Client: The target is uracil-DNA glycosylase from Bacillota.
Target sequence: MRSKTERVICGTCQYWTGTRVPCFDNKGVPKVDIIDDFGQCENINSKFIDKKRKNENKCKYHSKWTELL
Starting antibody Fv, heavy chain (HC) then light chain (LC), each numbered sequentially: VH: EVQLVESGGALVQPGRSLRLSCAASGFTFSDNTMHWVRQAPGKGLEWVSGISGSGKITGYADSVKGRFTISRDNAKNSLYLQVNSLRAEDTALYYCVKVQYLDDDESGDASVFDYWGQGTLVTVSS VL: DIVMTQFPLSLPVTPGEPASISCRSSQSLLTGFGDNMLDWYLQKPGQSPQLLIYLASNRFSGVPDRFSGSGSGTDFTLKISRVEAEDVGVYYCMQDLRLRTFGQGTRLEIK

In silico complex, binder last:
Amino acid sequence: MRSKTERVICGTCQYWTGTRVPCFDNKGVPKVDIIDDFGQCENINSKFIDKKRKNENKCKYHSKWTELL
Amino acid sequence: EVQLVESGGALVQPGRSLRLSCAASGFTFSDNTMHWVRQAPGKGLEWVSGISGSGKITGYADSVKGRFTISRDNAKNSLYLQVNSLRAEDTALYYCVKVQYLDDDESGDASVFDYWGQGTLVTVSS
Amino acid sequence: DIVMTQFPLSLPVTPGEPASISCRSSQSLLTGFGDNMLDWYLQKPGQSPQLLIYLASNRFSGVPDRFSGSGSGTDFTLKISRVEAEDVGVYYCMQDLRLRTFGQGTRLEIK
């Protein structure tokens, strides 16, 4: 799945362990290709810590993945 | 009923080590993130460390990084804090703390400190 | 680490009068979902801390409505509309956006 880097989902979260790749679209706009459907949440403050999370799931403790900054 | 009982605090010289323990009961220990919070005598609260239910994810305050190690044994329902290279500023009552989750929604809950043990006293003095 | 700074550190109050405690963070606590990741705790003499307010403005169950929280981003306020003798203790703000950090505490005393 290709997503905007500003989208607030597990797939753009620093603490989500699924495979994803920073990229650019054909107009040079930054995007992210989210490869895995599921990953683990590693945010110690989140209720979802240690849980398997779908890439489009939301989390109150979202922190933007540093590779997208 | 949630119960948290700390032990292992002692009077020690600077540079020594201690292992603090917390016995937990009244909840599914392995499903719960656990924390250590300390309070120096007559001073404010300081978060020290946290550990996920699986034990795989840990966090530390900058003041204790590299010296303190949090761990847990889920078979024994026990939380630990290994405190190394102790300094006078580590003198405090050390609390074992469990979070509570509030505002159950699809985005998750707020995580707050709601269950505290009695604390175990560490005194570091020459 | 996110630094939390409280003002004032000592707050003598006449019973029945209002009280206001400020908390400032070194960086914004506002998430992309519009939540401010800030809680308020009270530690009464000889007791463990107890939760008053979570997510900047939500009263925890059983907390009297004379307590209210407000603010967003970096500046937060706890207000007590009419201080009672049982409100004596040390008030802490705490952020949990990134790990957890307490403010240094505000001691509320009856004068």
All structures and binding effects discussed here are computed; plausible as they are, they remain predictions, not measurements. The starting design is the first reference. Round one makes two replacements, HC S52F and LC D96H. S52, in CDR-H2, packs against target I49 and hydrogen-bonds to target D50. D96, in CDR-L3, bonds to target N45 through its backbone, and its side chain bonds to and packs on target Y61. How does predicted binding shift, if at all?

Consultant: It shifts sharply downward, by prediction, so the reference stays. Neither F52 nor H96 gets a placement the model trusts. Phenylalanine is bulky and can't replace serine's hydrogen bond to D50, which may matter, but the two changes aren't separated.

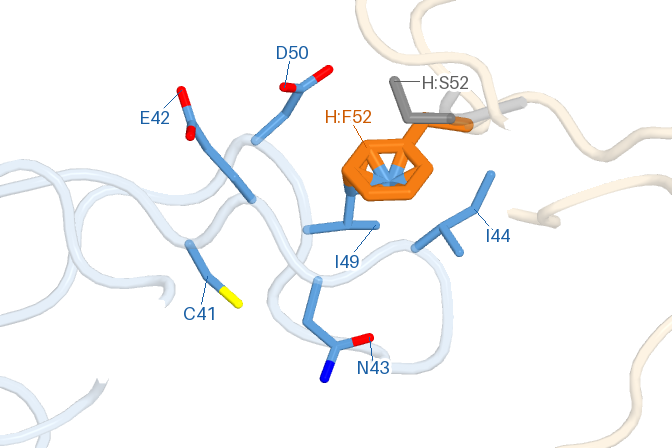
HC S52F beside target I44, I49 and D50, with the old side chain in gray, the new one in orange and the target in blue. Throughout, dashed lines are the polar contacts of just the one model drawn; the discussion ignores those that don't recur across predictions.

Client: Now HC S52R alone, at the same serine beside target I49 and D50. Does the binder become less sticky toward the target?

Consultant: Yes, much less sticky, by prediction, and the reference is unchanged. The model finds no reliable position for R52. Opposite charge might have favored arginine near D50, so its size is the likelier problem.

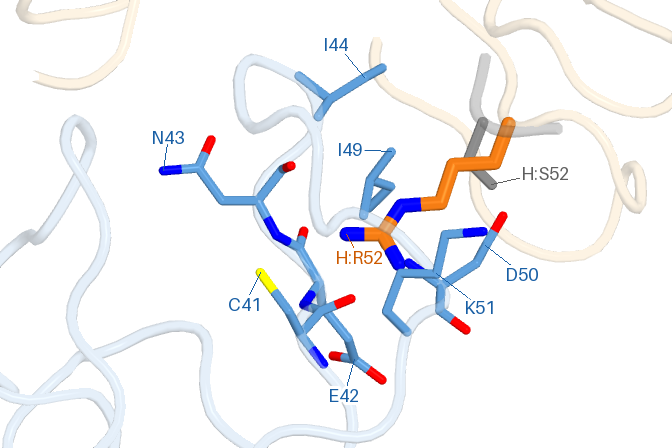
HC S52R laid onto the earlier design's pose, near target I49 and D50.

Client: The next round pairs LC D96Y with LC R98K, both in CDR-L3. D96 has the N45 and Y61 contacts already described; R98 only grazes target N45. Does this strengthen, weaken or preserve binding?

Consultant: It roughly preserves it, by this estimate, so the reference stays. Y96 keeps the backbone bond to N45 and the packing on Y61 but loses the side-chain bond to Y61. K98 lightly meets target Y15 and N45. Elsewhere, HC Y101 gains packing on target S46, while HC D105 loses its salt bridge with target K60. The retained contacts probably explain the level result.

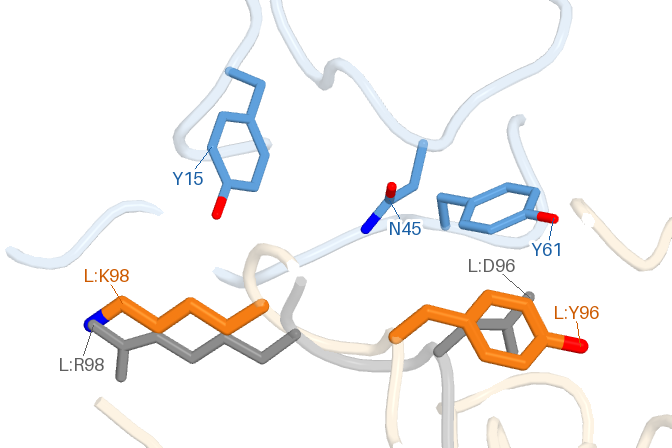
LC D96Y and R98K near target Y15, N45 and Y61.

Client: Next come HC S52N and LC D35N together. S52 again faces target I49 and D50; D35, in CDR-L1, packs on target K60 and forms a salt bridge with it. Could this boost binding?

Consultant: No, the predicted effect is weaker binding, and the reference holds. Neither asparagine is placed with confidence. Losing D35's negative charge opposite a lysine is a plausible cost, though S52N may contribute just as much.

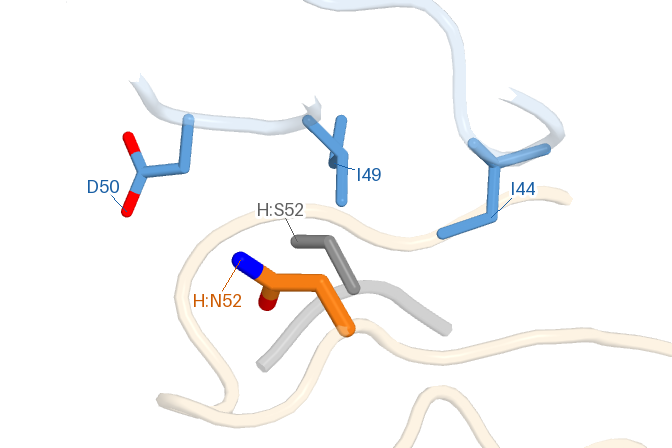
HC S52N near target I44, I49 and D50.

Client: This round combines HC G50L with LC L55I. G50, in CDR-H2, just reaches target I44; L55, in CDR-L2, just reaches target K60. How does binding shift?

Consultant: Far downward, in the model's estimate, so neither replacement is kept. No dependable pose emerges for L50 or I55. Leucine is much larger than glycine, so crowding at position 50 is a fair suspicion, but the pair isn't untangled.

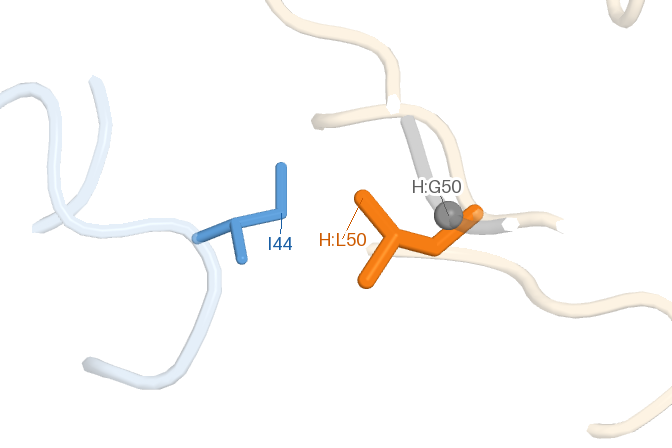
HC G50L near target I44.

Client: Take HC D109L with LC T31D. D109, in CDR-H3, packs on target K47 and forms a salt bridge with it; T31, in CDR-L1, brushes target K60. Is the binder less sticky?

Consultant: Yes, far less sticky, by prediction, and the reference stays. The model can't settle where L109 or D31 sits. Greasy bulk beside a charged lysine may suit poorly, but the fault can't be assigned to one replacement.

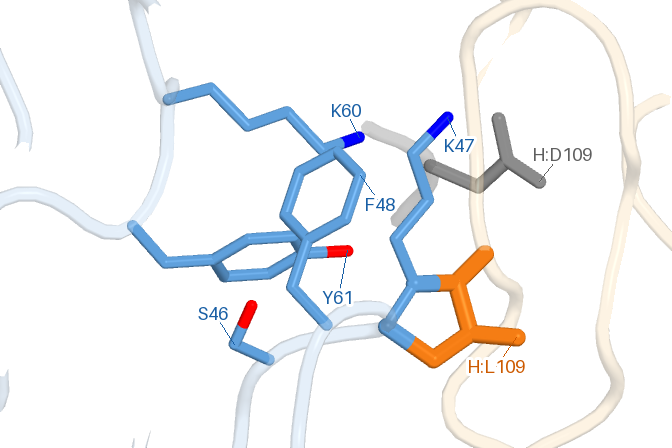
HC D109L near target K47, F48, K60 and Y61.

Client: Next, HC S111E and LC F33L. S111, in CDR-H3, gives a backbone hydrogen bond to target Y61; F33, in CDR-L1, packs on target V8, K58 and C59. Does binding strengthen, weaken or hold?

Consultant: It weakens, by this estimate, leaving the reference as it was. Both new side chains lack a trustworthy placement. Leucine has no aromatic ring to fill F33's place, which may cost packing, but E111 could equally be to blame.

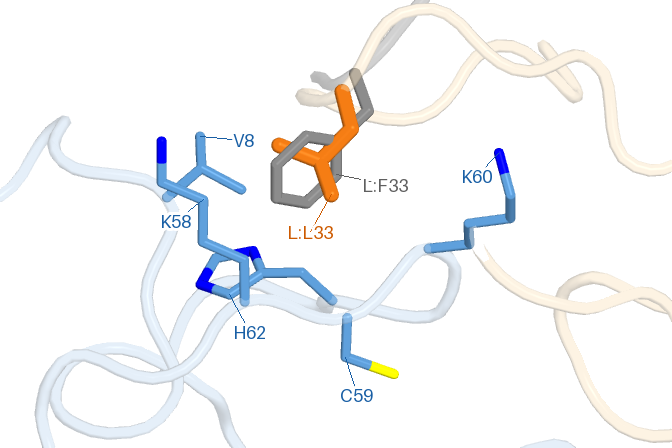
LC F33L near target V8, K58, C59 and K60.

Client: A single replacement now: HC T33V, in CDR-H1, where T33 packs on target I44. Could it boost binding?

Consultant: No, predicted binding stays about level, and T33 is retained. V33 still packs on I44, while HC G53 loses its backbone bond to target D50. Valine is close to threonine in size, which probably explains the tolerance.

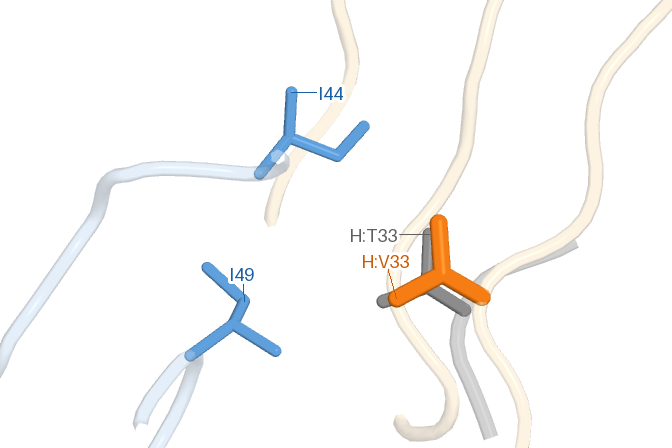
HC T33V near target I44 and I49.

Client: The same threonine changes again in HC T33L, joined by LC D96E. T33 meets target I44, and D96 meets N45 and Y61. Which way does binding shift?

Consultant: Downward, by prediction, so the reference carries on. Neither L33 nor E96 has a confident position. Both are longer than the residues they replace, so fit may be the trouble, but this round can't say at which site.

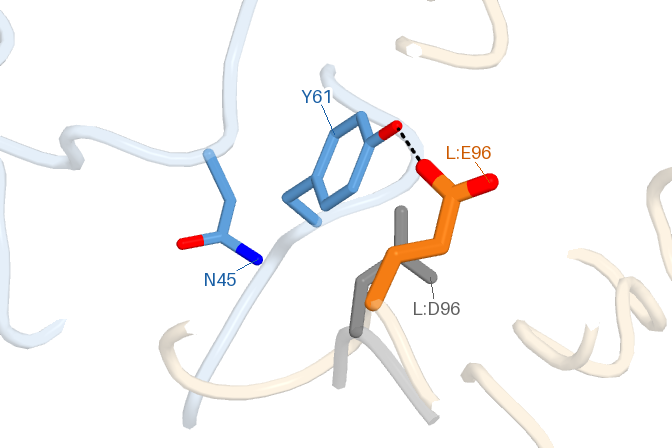
LC D96E near target N45 and Y61.

Client: Next, HC D104T and LC M37D. D104, in CDR-H3, forms a salt bridge with target K47; M37, in CDR-L1, packs on target Y61. Is the result less sticky?

Consultant: Yes, much less, according to the model, and both originals stay. Neither new residue is placed reliably. Threonine can't form D104's salt bridge, and aspartate is a poor stand-in for a greasy methionine; either could account for the drop.

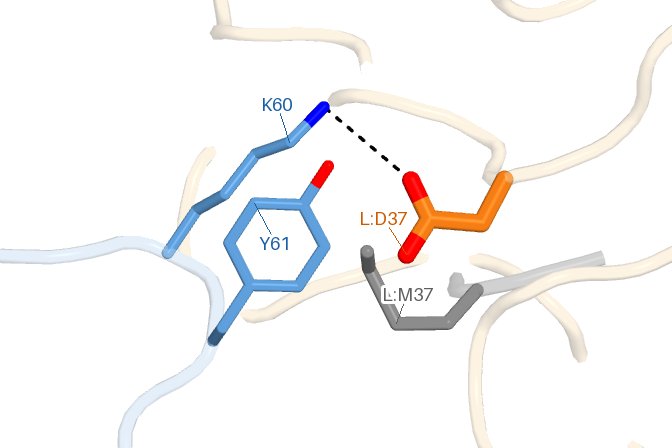
LC M37D near target K60 and Y61.

Client: This round joins HC S107T and LC T31G. S107, in CDR-H3, shares a backbone-to-backbone hydrogen bond with target K60, which T31 only skims. Does binding strengthen, weaken or hold?

Consultant: It strengthens, by this estimate, and both replacements enter the new reference. T107 keeps the backbone bond and adds packing on K60; G31 has no steady contact. Threonine's extra methyl group plausibly helps, though T31G's share is unknown.

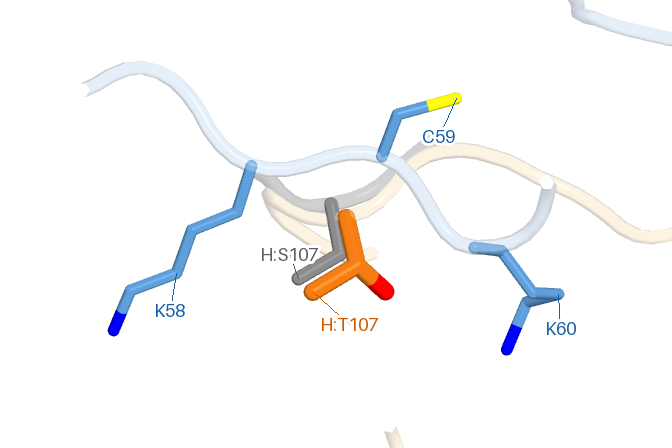
HC S107T near target K58, C59 and K60.

Client: On that reference, HC D109V replaces the aspartate that packs on target K47 and forms a salt bridge with it. Could this boost binding?

Consultant: No, binding is predicted to weaken, so D109 stays. V109 still packs on K47, but HC D105 loses its salt bridge with target K60. A greasy, branched side chain may simply suit these charged surroundings badly.

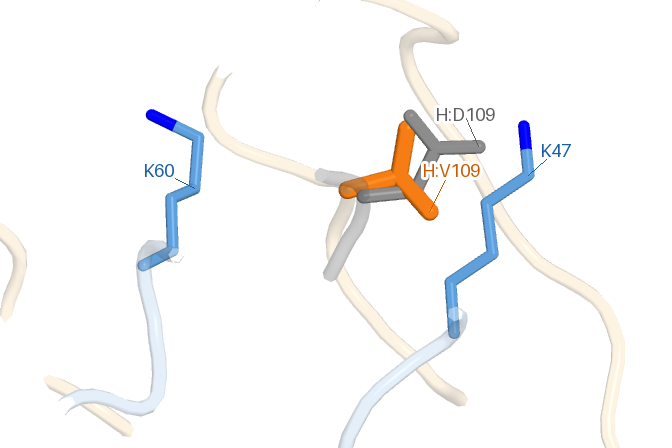
HC D109V near target K47 and K60.

Client: What about HC E106S? In the reference, E106, in CDR-H3, forms a salt bridge with target K58. How does binding shift?

Consultant: It hardly shifts, by prediction, and the reference keeps E106. S106 merely grazes K58. Serine has no charge to offer the lysine, so this salt bridge seems to add little overall.

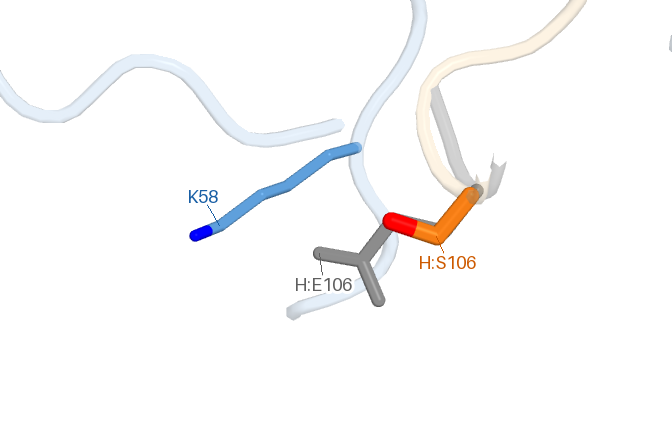
HC E106S near target K58.

Client: Now HC G50M with HC T107S. G50 lightly touches target I44; T107 packs on target K60 and shares the backbone bond with it. Is the binder less sticky?

Consultant: Yes, far less sticky, by prediction, so G50 and T107 remain. Neither M50 nor S107 has a dependable pose. Serine was already present at 107 in the starting design, so bulky M50 is the likelier cause, though not a proven one.

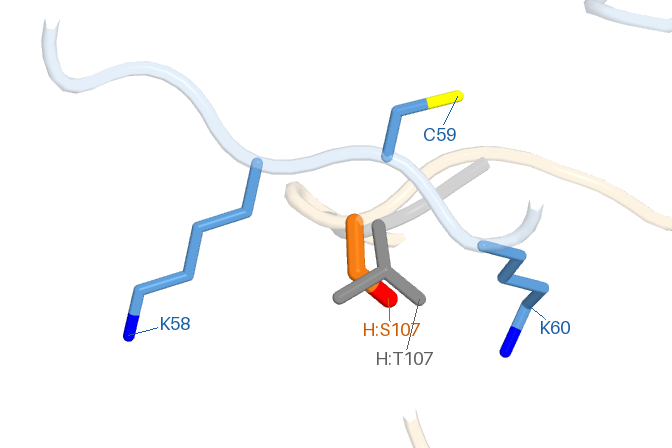
HC T107S near target K58, C59 and K60.

Client: The next pair is HC G108L and LC D35R. G108, in CDR-H3, comes just within reach of target F48 and K60; D35 forms a salt bridge with K60. Does binding strengthen, weaken or hold?

Consultant: It weakens greatly, by this estimate, and the reference is untouched. The model trusts no position for L108 or R35. Arginine would set positive charge against a positive lysine, a likely penalty, but L108's effect isn't isolated.

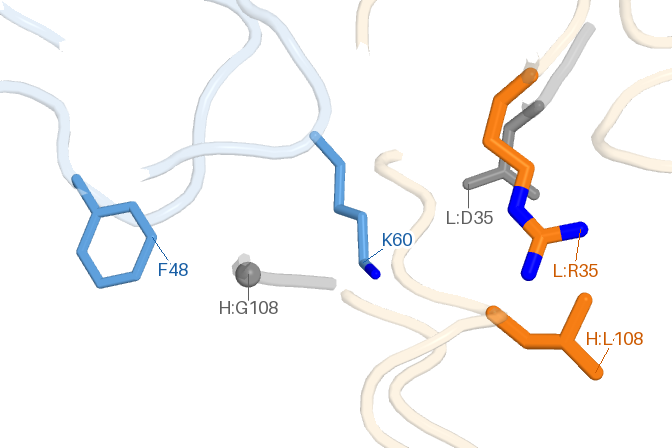
LC D35R and HC G108L near target F48 and K60.

Client: Next, HC G50S and LC D96N. G50 barely meets target I44; D96 bonds to target N45 through its backbone and contacts target Y61 with its side chain. Could this pair boost binding?

Consultant: Yes, stronger binding is predicted, and both replacements join the reference. S50 now packs on I44, as does HC I57. N96 keeps the backbone bond to N45 but gives up its Y61 contacts, and HC S111 loses packing on Y61. Serine may be small enough to add contact without crowding, but D96N could share the credit.

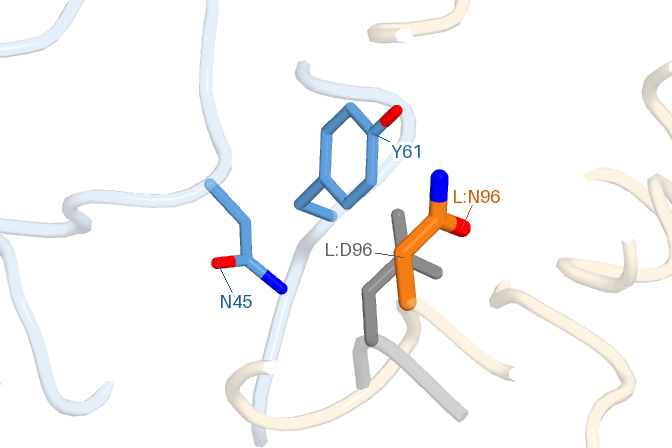
LC D96N near target N45 and Y61.

Client: HC S50Y now changes that new serine, which packs on target I44. How does binding shift?

Consultant: Steeply downward, by prediction, so S50 stays. Y50 has no reliable placement. With only one replacement here, the drop belongs to tyrosine, whose large ring is probably too big for this spot.

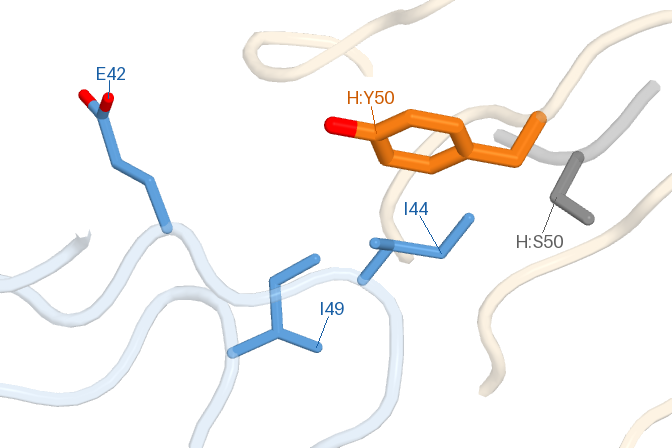
HC S50Y near target E42, I44 and I49.

Client: Then HC D109G, at the aspartate that packs on target K47 and forms a salt bridge with it. Is the binder less sticky?

Consultant: No, it becomes stickier, by prediction, and G109 enters the reference. G109 only skims target K47, K60 and Y61. Nearby, HC Y101 gains packing on target S46, D104 on K47 and T107 on C59, while D105's salt bridge and T107's side-chain bond, both to K60, disappear. Glycine's small size may let the neighbors settle better.

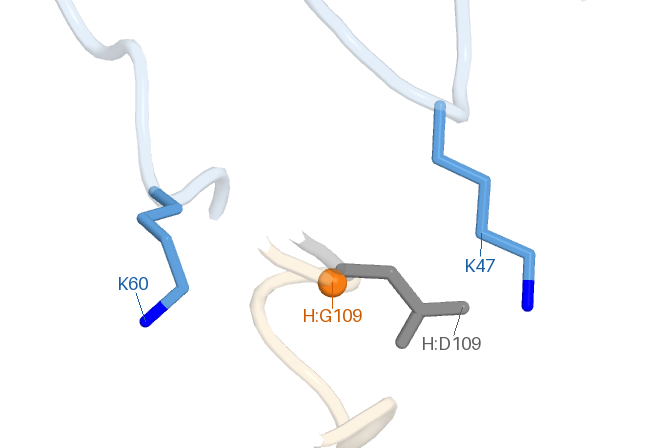
HC D109G near target K47 and K60.

Client: Which design stands at the end, and how does it compare with the start?

Consultant: The round-eighteen design is the overall best, with predicted binding far stronger than the start's. It carries HC G50S, S107T and D109G, and LC T31G and D96N.
Final design, HC then LC: VH: EVQLVESGGALVQPGRSLRLSCAASGFTFSDNTMHWVRQAPGKGLEWVSSISGSGKITGYADSVKGRFTISRDNAKNSLYLQVNSLRAEDTALYYCVKVQYLDDDETGGASVFDYWGQGTLVTVSS VL: DIVMTQFPLSLPVTPGEPASISCRSSQSLLGGFGDNMLDWYLQKPGQSPQLLIYLASNRFSGVPDRFSGSGSGTDFTLKISRVEAEDVGVYYCMQNLRLRTFGQGTRLEIK

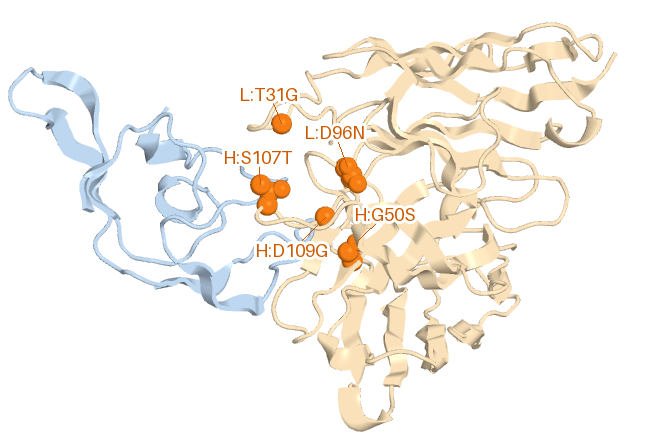
The whole final complex, with the target in pale blue, the binder in pale orange and the side chains that differ from the start as orange spheres.

Client: So what does this target want from a binder?

Consultant: On the heavy chain, the predictions favor small residues at CDR-H2 positions 50 and 52, facing target I44, I49 and D50. Keep serine at 52: phenylalanine, arginine and asparagine all did worse, though only arginine was tried alone. At 50, serine looks best; tyrosine alone is predicted to fail, and leucine and methionine fell in mixed rounds. At 33, threonine or valine serves against I44, while leucine is doubtful.

In CDR-H3, the target offers lysines K47, K58 and K60, but not every acid facing them pays. Glycine at 109 is predicted to beat aspartate, and valine does worse. E106 can become serine at little predicted cost. D104 still pairs with K47 and is best kept, though its only test was shared. Threonine at 107 looks favorable beside K60, also on shared evidence.

On the light chain, the predictions favor keeping D35 opposite K60 and avoiding positive charge there. F33 is best left aromatic against V8, K58 and C59, and M37 greasy against K60 and Y61. Position 96 needs no acid: asparagine and tyrosine both keep the backbone bond to N45, while histidine and glutamate fell in mixed rounds. These light-chain lessons all come from paired replacements, so testing each one alone would be the natural next step.